The target was acyl-CoA dehydrogenase from Rhodospirillales.

Target sequence: MVGRSAVIRRQLTLAINAALGDETRYAAKLQAGGDFGAAKLAWAAIAEIRLALGSCASHDDDVYALHLGESLMDKRRDYLDLWDDPDGIGTSSFSRILDLVDSVT

Starting minibinder: MSGIEFTEEEEEEIEKIQRIGQEIVDEARETAEEIVEELSELLSEEQKERLKDALVDRIIEVAVDFDMDEFEEFIEEVRRKRR

Here is the predicted structure of the unmutated complex.
């Protein structure tokens, strides 16, 4: 049982890092192309996810996903327009990460 | 969206990430321009622009992977310090 929680945490971390890498490439390309407004929104989402990961890093493996999910959901409520804009063309990695965390909790 | 207020900690992290992002873009552009300039006599103007764009894109990919490794090290350091 302890081993399963550690495996789940490791797999979750790998998937979240992959999603963060995708979002960072997206934000950097927007910035290189001069779309600074859209880039800032993507950087803000990246920053919030990184802050949540940092705040949850010291938790035990068996409660890690629960606490991370709570932290990300709090941030989603604070930035609802950022995540639920129906007119947005791109999909924010924040929503994908939150869905992933929910799937293991 | 412009009405969203960030805490001081959030603003600091956003500014840090934006600064890193801008440095990555600037380095990629500079490197790409140097490579294209070295090949300038072999390339049309259209070929130069296409090569520059491809190089910038590829350099950004490499630089982003490096930054993710540094963040993982920070996370592990926080875990060690909480003991």
């Amino acid at each position: 049982m302890v081993g399963r929680s550690a495996v789940i945490r490791r797999q979750l971390t790998l998937a979240i890092n992959a999603a963060l890498g995708d979002e960072t490439r997206y934000a950097a390309k927007l910035q290189a192309g001069g779309d600074f407004g859209a880039a800032k929104l993507a950087w803000a989402a990246i920053a919030e996810i990184r802050l949540a990961l940092g705040s949850c890093a010291s938790h035990d493996d068996d409660v890690y996903a629960l606490h991370l999910g709570e932290s990300l959901m709090d941030k989603r409520r604070d930035y609802l327009d950022l995540w639920d804009d129906p007119d947005g063309i791109g999909t924010s990695s924040f929503s994908r990460i939150l869905d992933l965390v929910d799937s293991v909790t | 969206m412009s009405g969203i207020e960030f805490t001081e900690e959030e603003e600091e992290e956003i500014e840090k990430i934006q600064r890193i992002g801008q440095e990555i873009v600037d380095e990629a552009r500079e490197t790409a321009e140097e490579i294209v300039e070295e090949l300038s006599e072999l390339l049309s103007e259209e070929q130069k622009e296409r090569l520059k764009d491809a190089l910038v894109d590829r350099i950004i990919e490499v630089a982003v992977d490096f930054d993710m490794d540094e963040f993982e090290e920070f996370i592990e350091e926080v875990r060690r310090k909480r003991r």

Nothing was measured at the bench; every structure and every effect on binding was a computed prediction.

## Design 1: positions 14 and 25

With I to M at position 14 and V to Y at position 25, predicted binding deteriorated relative to the starting binder. Both original residues, on helix 1, had rested against target alanines: I14 against A44 and A47, V25 against A28 and A32. Tyrosine may have been too bulky there, but the variant could not be placed reliably, and neither substitution was kept.

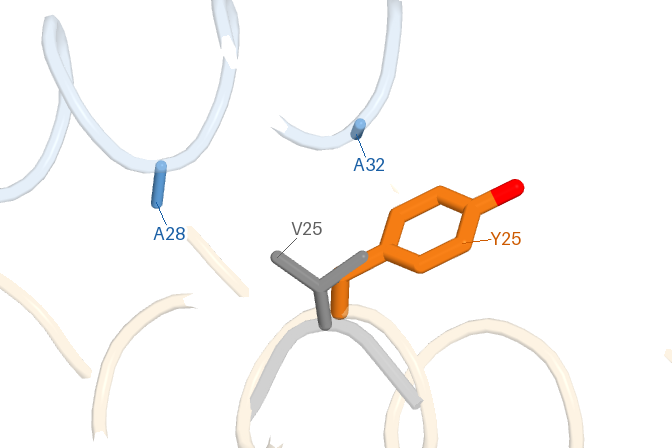
V to Y at position 25, overlaid on the earlier pose near target A28 and A32, with the old side chain gray, the new orange and target residues blue. Throughout, dashed lines are the polar contacts of just the one model drawn; the text counts only contacts that most of the models share.

## Design 2: positions 10, 60, 71 and 82

Here E to I at position 10, I to E at 60, F to Y at 71 and R to N at 82 lowered predicted binding. No convincing pose emerged. Possible costs included losing binder E10's salt bridge to target K75 and putting a charge where binder I60 had met target A28.

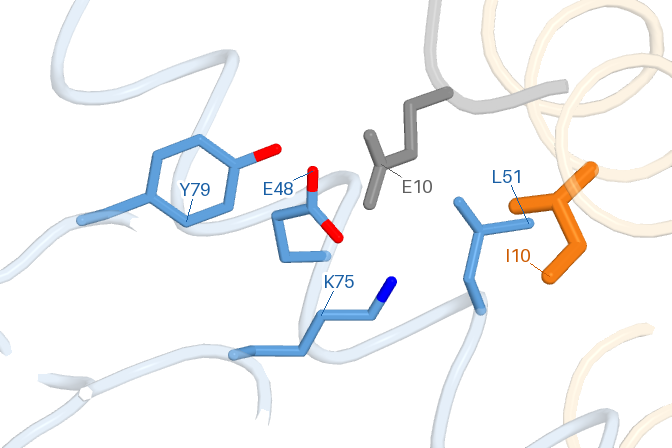
E to I at position 10, overlaid on the earlier pose near target E48, L51 and K75.

## Design 3: positions 9, 22, 29 and 82

As I read it, E to L at position 9, Q to N at 22, R to V at 29 and R to L at 82 amounted to a predicted loss. The pose was uncertain, but the shorter side chains at 22 and 29 may have forfeited hydrogen bonds to target Q31 and the A32 backbone. The starting sequence remained the working design.

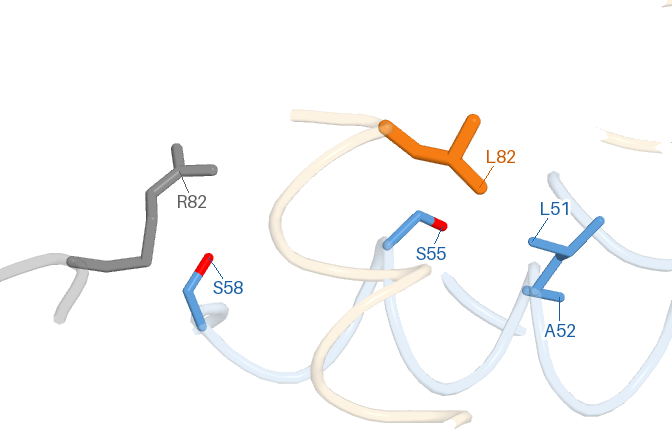
R to L at position 82, overlaid on the earlier pose near target S55 and S58.

## Design 4: positions 10, 16, 29 and 61

Carrying E to L at position 10, K to R at 16, R to K at 29 and E to D at 61, the binder was predicted to bind more readily. Its L10 gave up the salt bridge to target K75 but removed a negative charge beside E48, fitting against A47, E48 and L51. On helix 2, binder D61 gained salt bridges to target R25 and K29, while positions 16 and 29 kept their contacts. Better charge matching was the likely reason, and all four substitutions entered the working design.

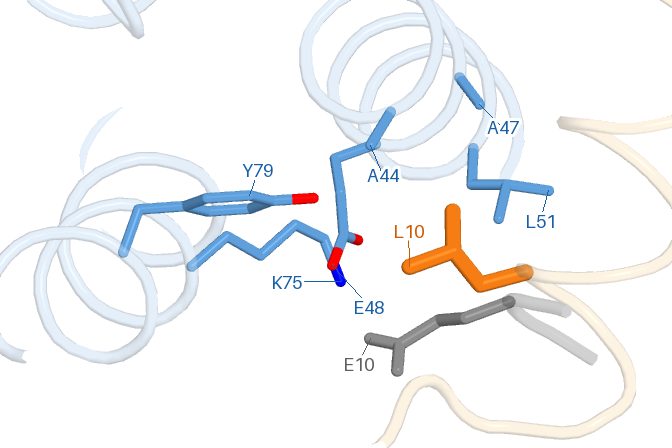
E to L at position 10, with target A47, E48, L51 and K75.

## Design 5: positions 9, 16, 57 and 64

E to V at position 9, R to H at 16, D to L at 57 and V to R at 64 were together predicted to reduce affinity sharply. Binder V64 had sat against target G21, T24 and R25, so arginine might have brought crowding and repulsion. Without a dependable pose, that remained a guess.

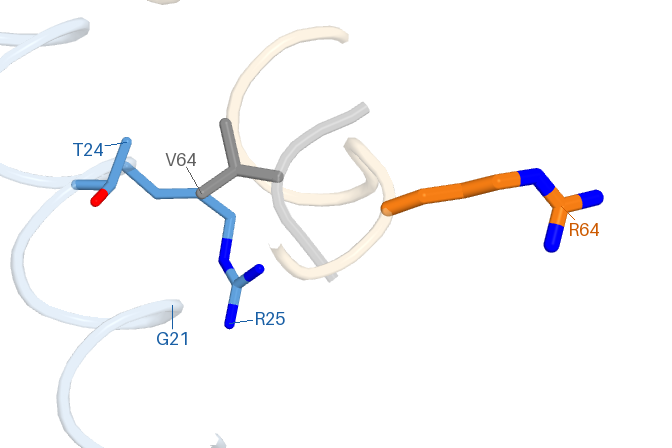
V to R at position 64, with target G21, T24 and R25.

## Design 6: positions 6, 11, 14 and 18

After F to I at position 6, E to S at 11, I to A at 14 and Q to R at 18, predicted binding fell far below that of the working design. Binder F6 had covered target A44 and Y79, while binder I14 met K40 and A44 and binder Q18 met W43. The variant had no clear placement; I suspected lost hydrophobic packing.

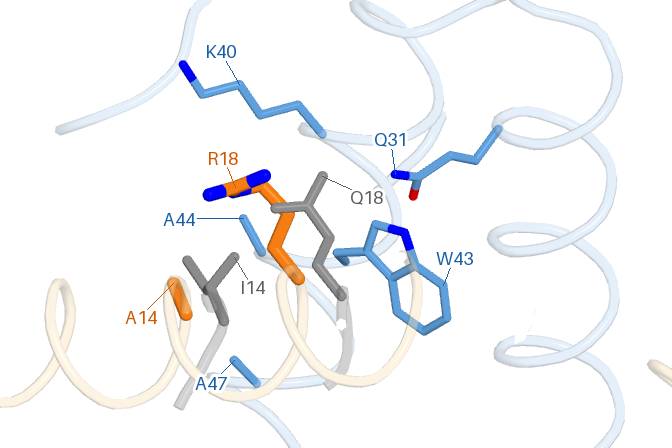
I to A at position 14 and Q to R at 18, with target K40, W43 and A44.

## Design 7: positions 14 and 68

Here I to F at position 14 and M to I at 68 raised predicted binding. The phenyl ring kept target K40 and A44 and also reached W43 and W83, natural partners for an aromatic side chain. On helix 3, binder I68 met target R50, whereas methionine had made no lasting contact. The pose also shifted, so I could not apportion credit. Both were carried forward.

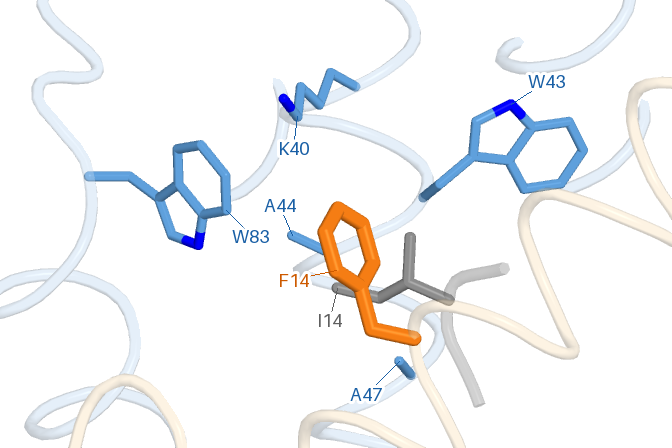
I to F at position 14, with target K40, W43, A44 and W83.

## Design 8: position 71

To my eye, F to I at position 71 was a non-event for predicted binding. Neither side chain on helix 3 engaged the target consistently, and the working design kept phenylalanine.

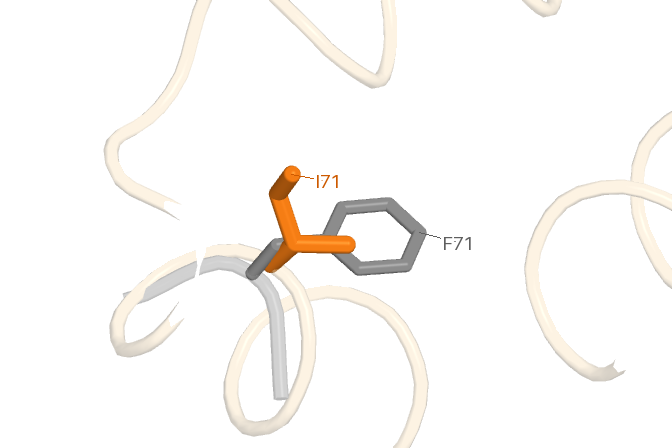
F to I at position 71, with no target residue near enough to draw.

## Design 9: positions 10 and 14

With L to V at position 10 and F to V at 14, the binder was expected to bind less readily. Its V10 still touched target E48 and L51, but its V14 fell short of W83, and its V25 lost target Q31. This suggested that the ring's reach mattered, although the substitutions were not separated.

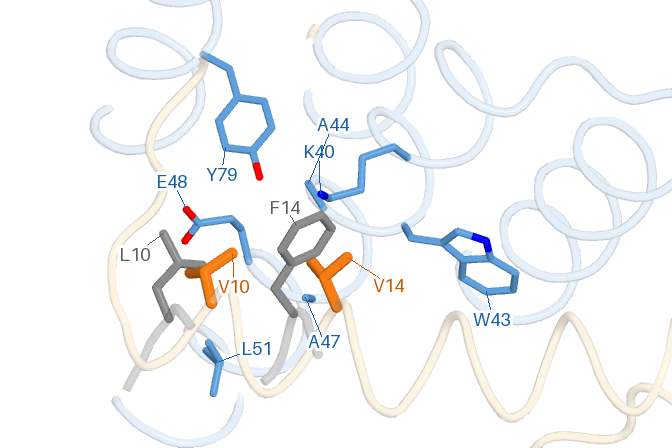
L to V at position 10 and F to V at 14, with target W43, A44, E48 and L51.

## Design 10: position 10

L to R at position 10 was predicted to enhance affinity. Arginine left target L51, formed salt bridges with E48 and D78, and lay against L82. Pairing with this acidic patch apparently outweighed the nearby positive charge of target K75, and arginine joined the working design.

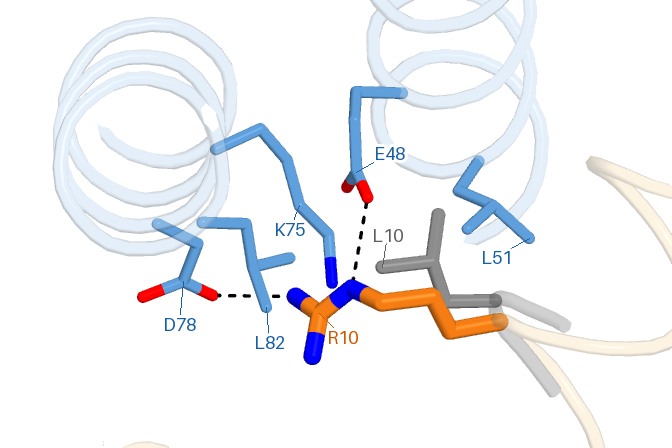
L to R at position 10, with target E48, K75, D78 and L82.

## Design 11: positions 56 and 64

With V to I at position 56 and V to G at 64, both on helix 2, computed binding improved. Position 56 only grazed target A32 either way. Glycine surrendered most of valine's packing and a backbone hydrogen bond to target R25, so local contacts did not explain the gain. Elsewhere, binder D67 acquired a salt bridge to target R50, perhaps because glycine let the adjoining loop settle differently. Both substitutions were kept.

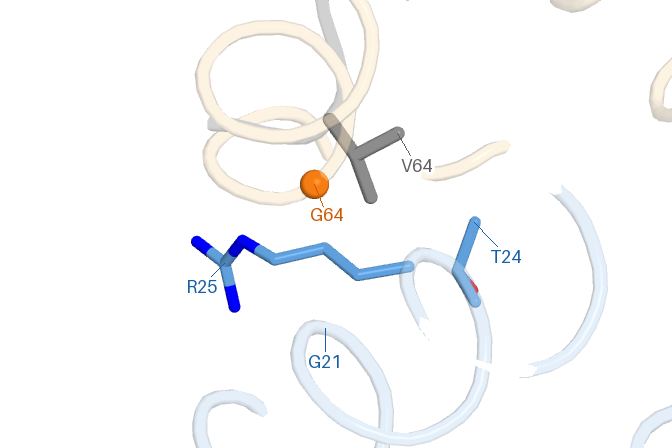
V to G at position 64, with target G21, T24 and R25.

## Design 12: position 17

Here I to L at position 17 lowered predicted binding. Leucine retained target A47 and R50 but traded W43 for I46. Binder Q18 picked up W43, while binder D67 lost its bridge to R50. Since the two side chains are isomers, this helix 1 site seemed sensitive to shape.

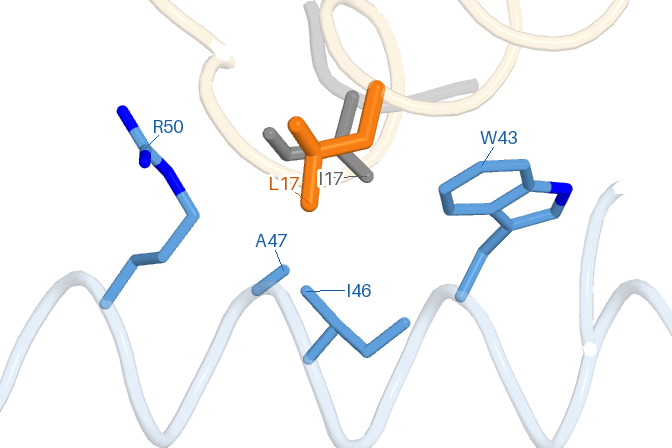
I to L at position 17, with target W43, I46, A47 and R50.

## Design 13: position 69

As I saw it, D to E at position 69 was a loss for predicted binding. This helix 3 residue still paired with target R50, but binder D67 no longer did. The extra methylene may have kept the acids from sharing that arginine, and aspartate stayed.

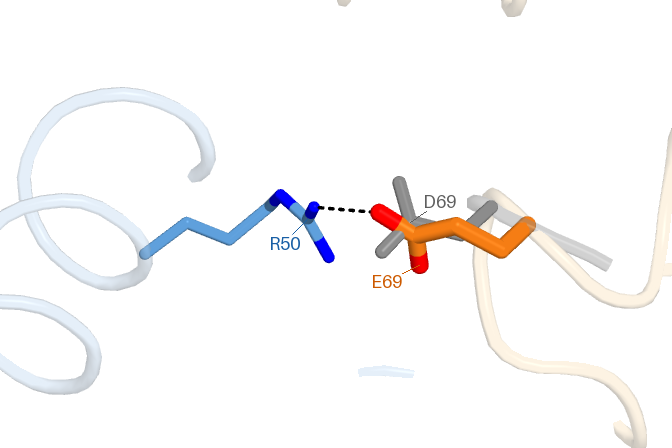
D to E at position 69, with target R50.

## Design 14: positions 10, 14, 18 and 24

Given R to K at position 10, F to M at 14, Q to W at 18 and I to A at 24, the binder was predicted to bind far less readily. There was no trustworthy pose to inspect. Positions 18 and 24 had only brushed the target, so I suspected disrupted contacts with target E48, D78, W43 and W83, though the new tryptophan's bulk could also have interfered.

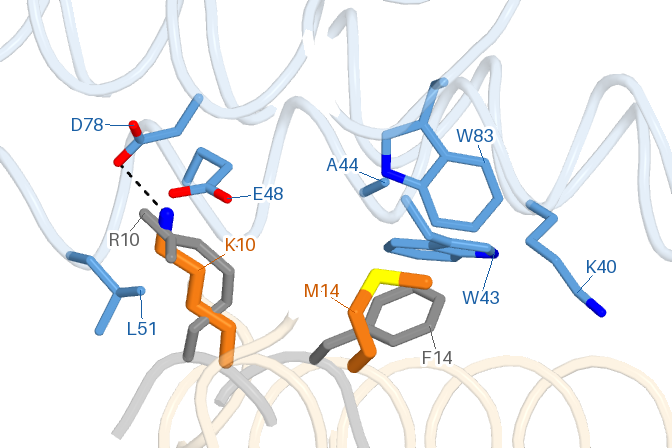
R to K at position 10 and F to M at 14, with target W43, E48, D78 and W83.

## Design 15: positions 17 and 62

I to L at position 17 with V to I at 62 was computed to reduce affinity. Position 62 had no stable target contact before or after, and leucine again exchanged target W43 for I46. This time binder D67's salt bridge was not lost, pointing to altered packing at 17 as the cost shared with design 12.

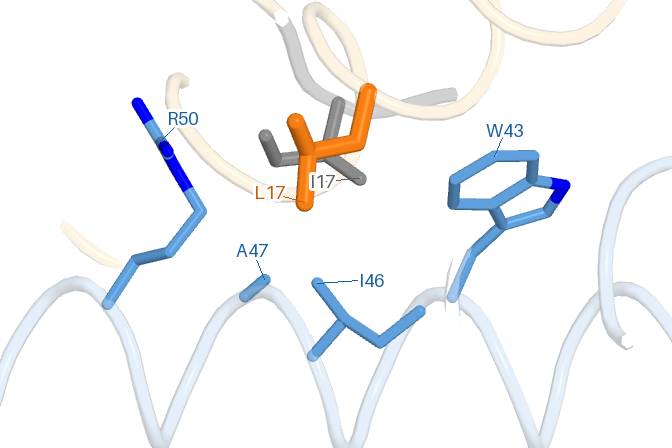
I to L at position 17, among target W43, I46, A47 and R50.

## Design 16: positions 14, 24, 61 and 65

After F to W at position 14, I to L at 24, D to L at 61 and D to P at 65, predicted binding deteriorated greatly. Tryptophan kept target W83 and gained A47 but lost W43, while binder L24 settled against target A28. Removing the acids at 61 and 65 erased salt bridges to target K29 and R25, and binder D67 also let go of target R50. Lost charge pairing plausibly contributed, as might proline's strain on helix 2.

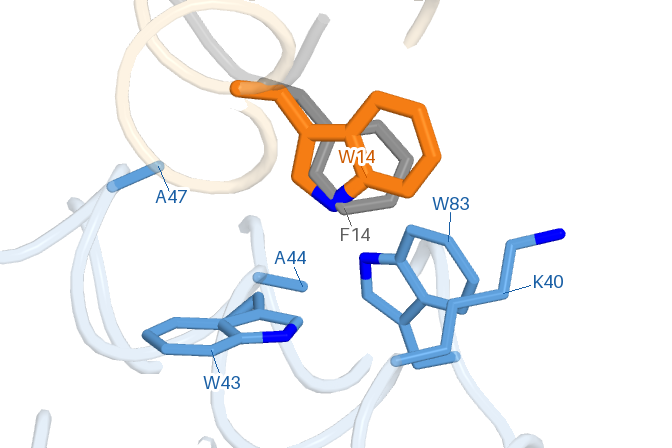
F to W at position 14, with target K40, W43, A47 and W83.

## What the target wanted

The best overall was design 11, with a confidently modelled interface and far better predicted binding than the start. It carried E to R at position 10, I to F at 14, K to R at 16, R to K at 29, V to I at 56, E to D at 61, V to G at 64 and M to I at 68.

Final sequence: MSGIEFTEEREEEFERIQRIGQEIVDEAKETAEEIVEELSELLSEEQKERLKDALIDRIIDVAGDFDIDEFEEFIEEVRRKRR

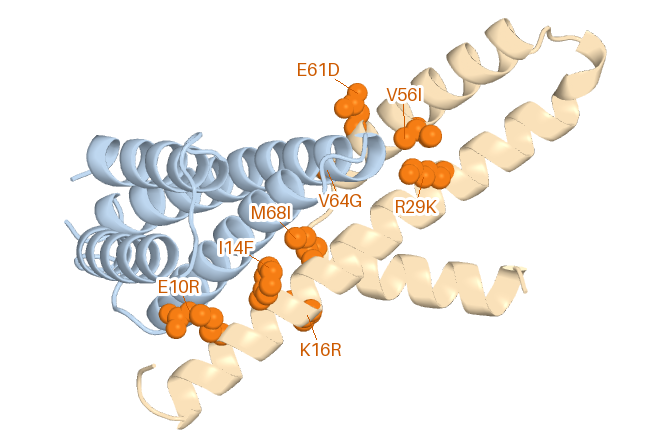
The final complex, with the target pale blue, the binder pale orange and side chains that differ from the start as orange spheres.

On binder helix 1, the predictions favored arginine at 10 for target E48 and D78, phenylalanine at 14 for W43 and W83, and isoleucine at 17 for W43, A47 and R50. Single substitutions supported the choices at 10 and 17, whereas position 14 always changed in company. Binder V25 and I60 supplied aliphatic packing around target A28.

Further along, the predictions favored acids facing the target's basic residues: aspartates at 57 and 61 for K29, at 65 for R25, and at 67 and 69 for R50. Glycine at 64 and isoleucine at 68 suited that arrangement, though neither was tested alone. The clearest things to avoid were leucine at 17 and glutamate at 69. With less certainty, the predictions also argued against shrinking position 14, putting arginine at 64 or stripping the acids from helix 2.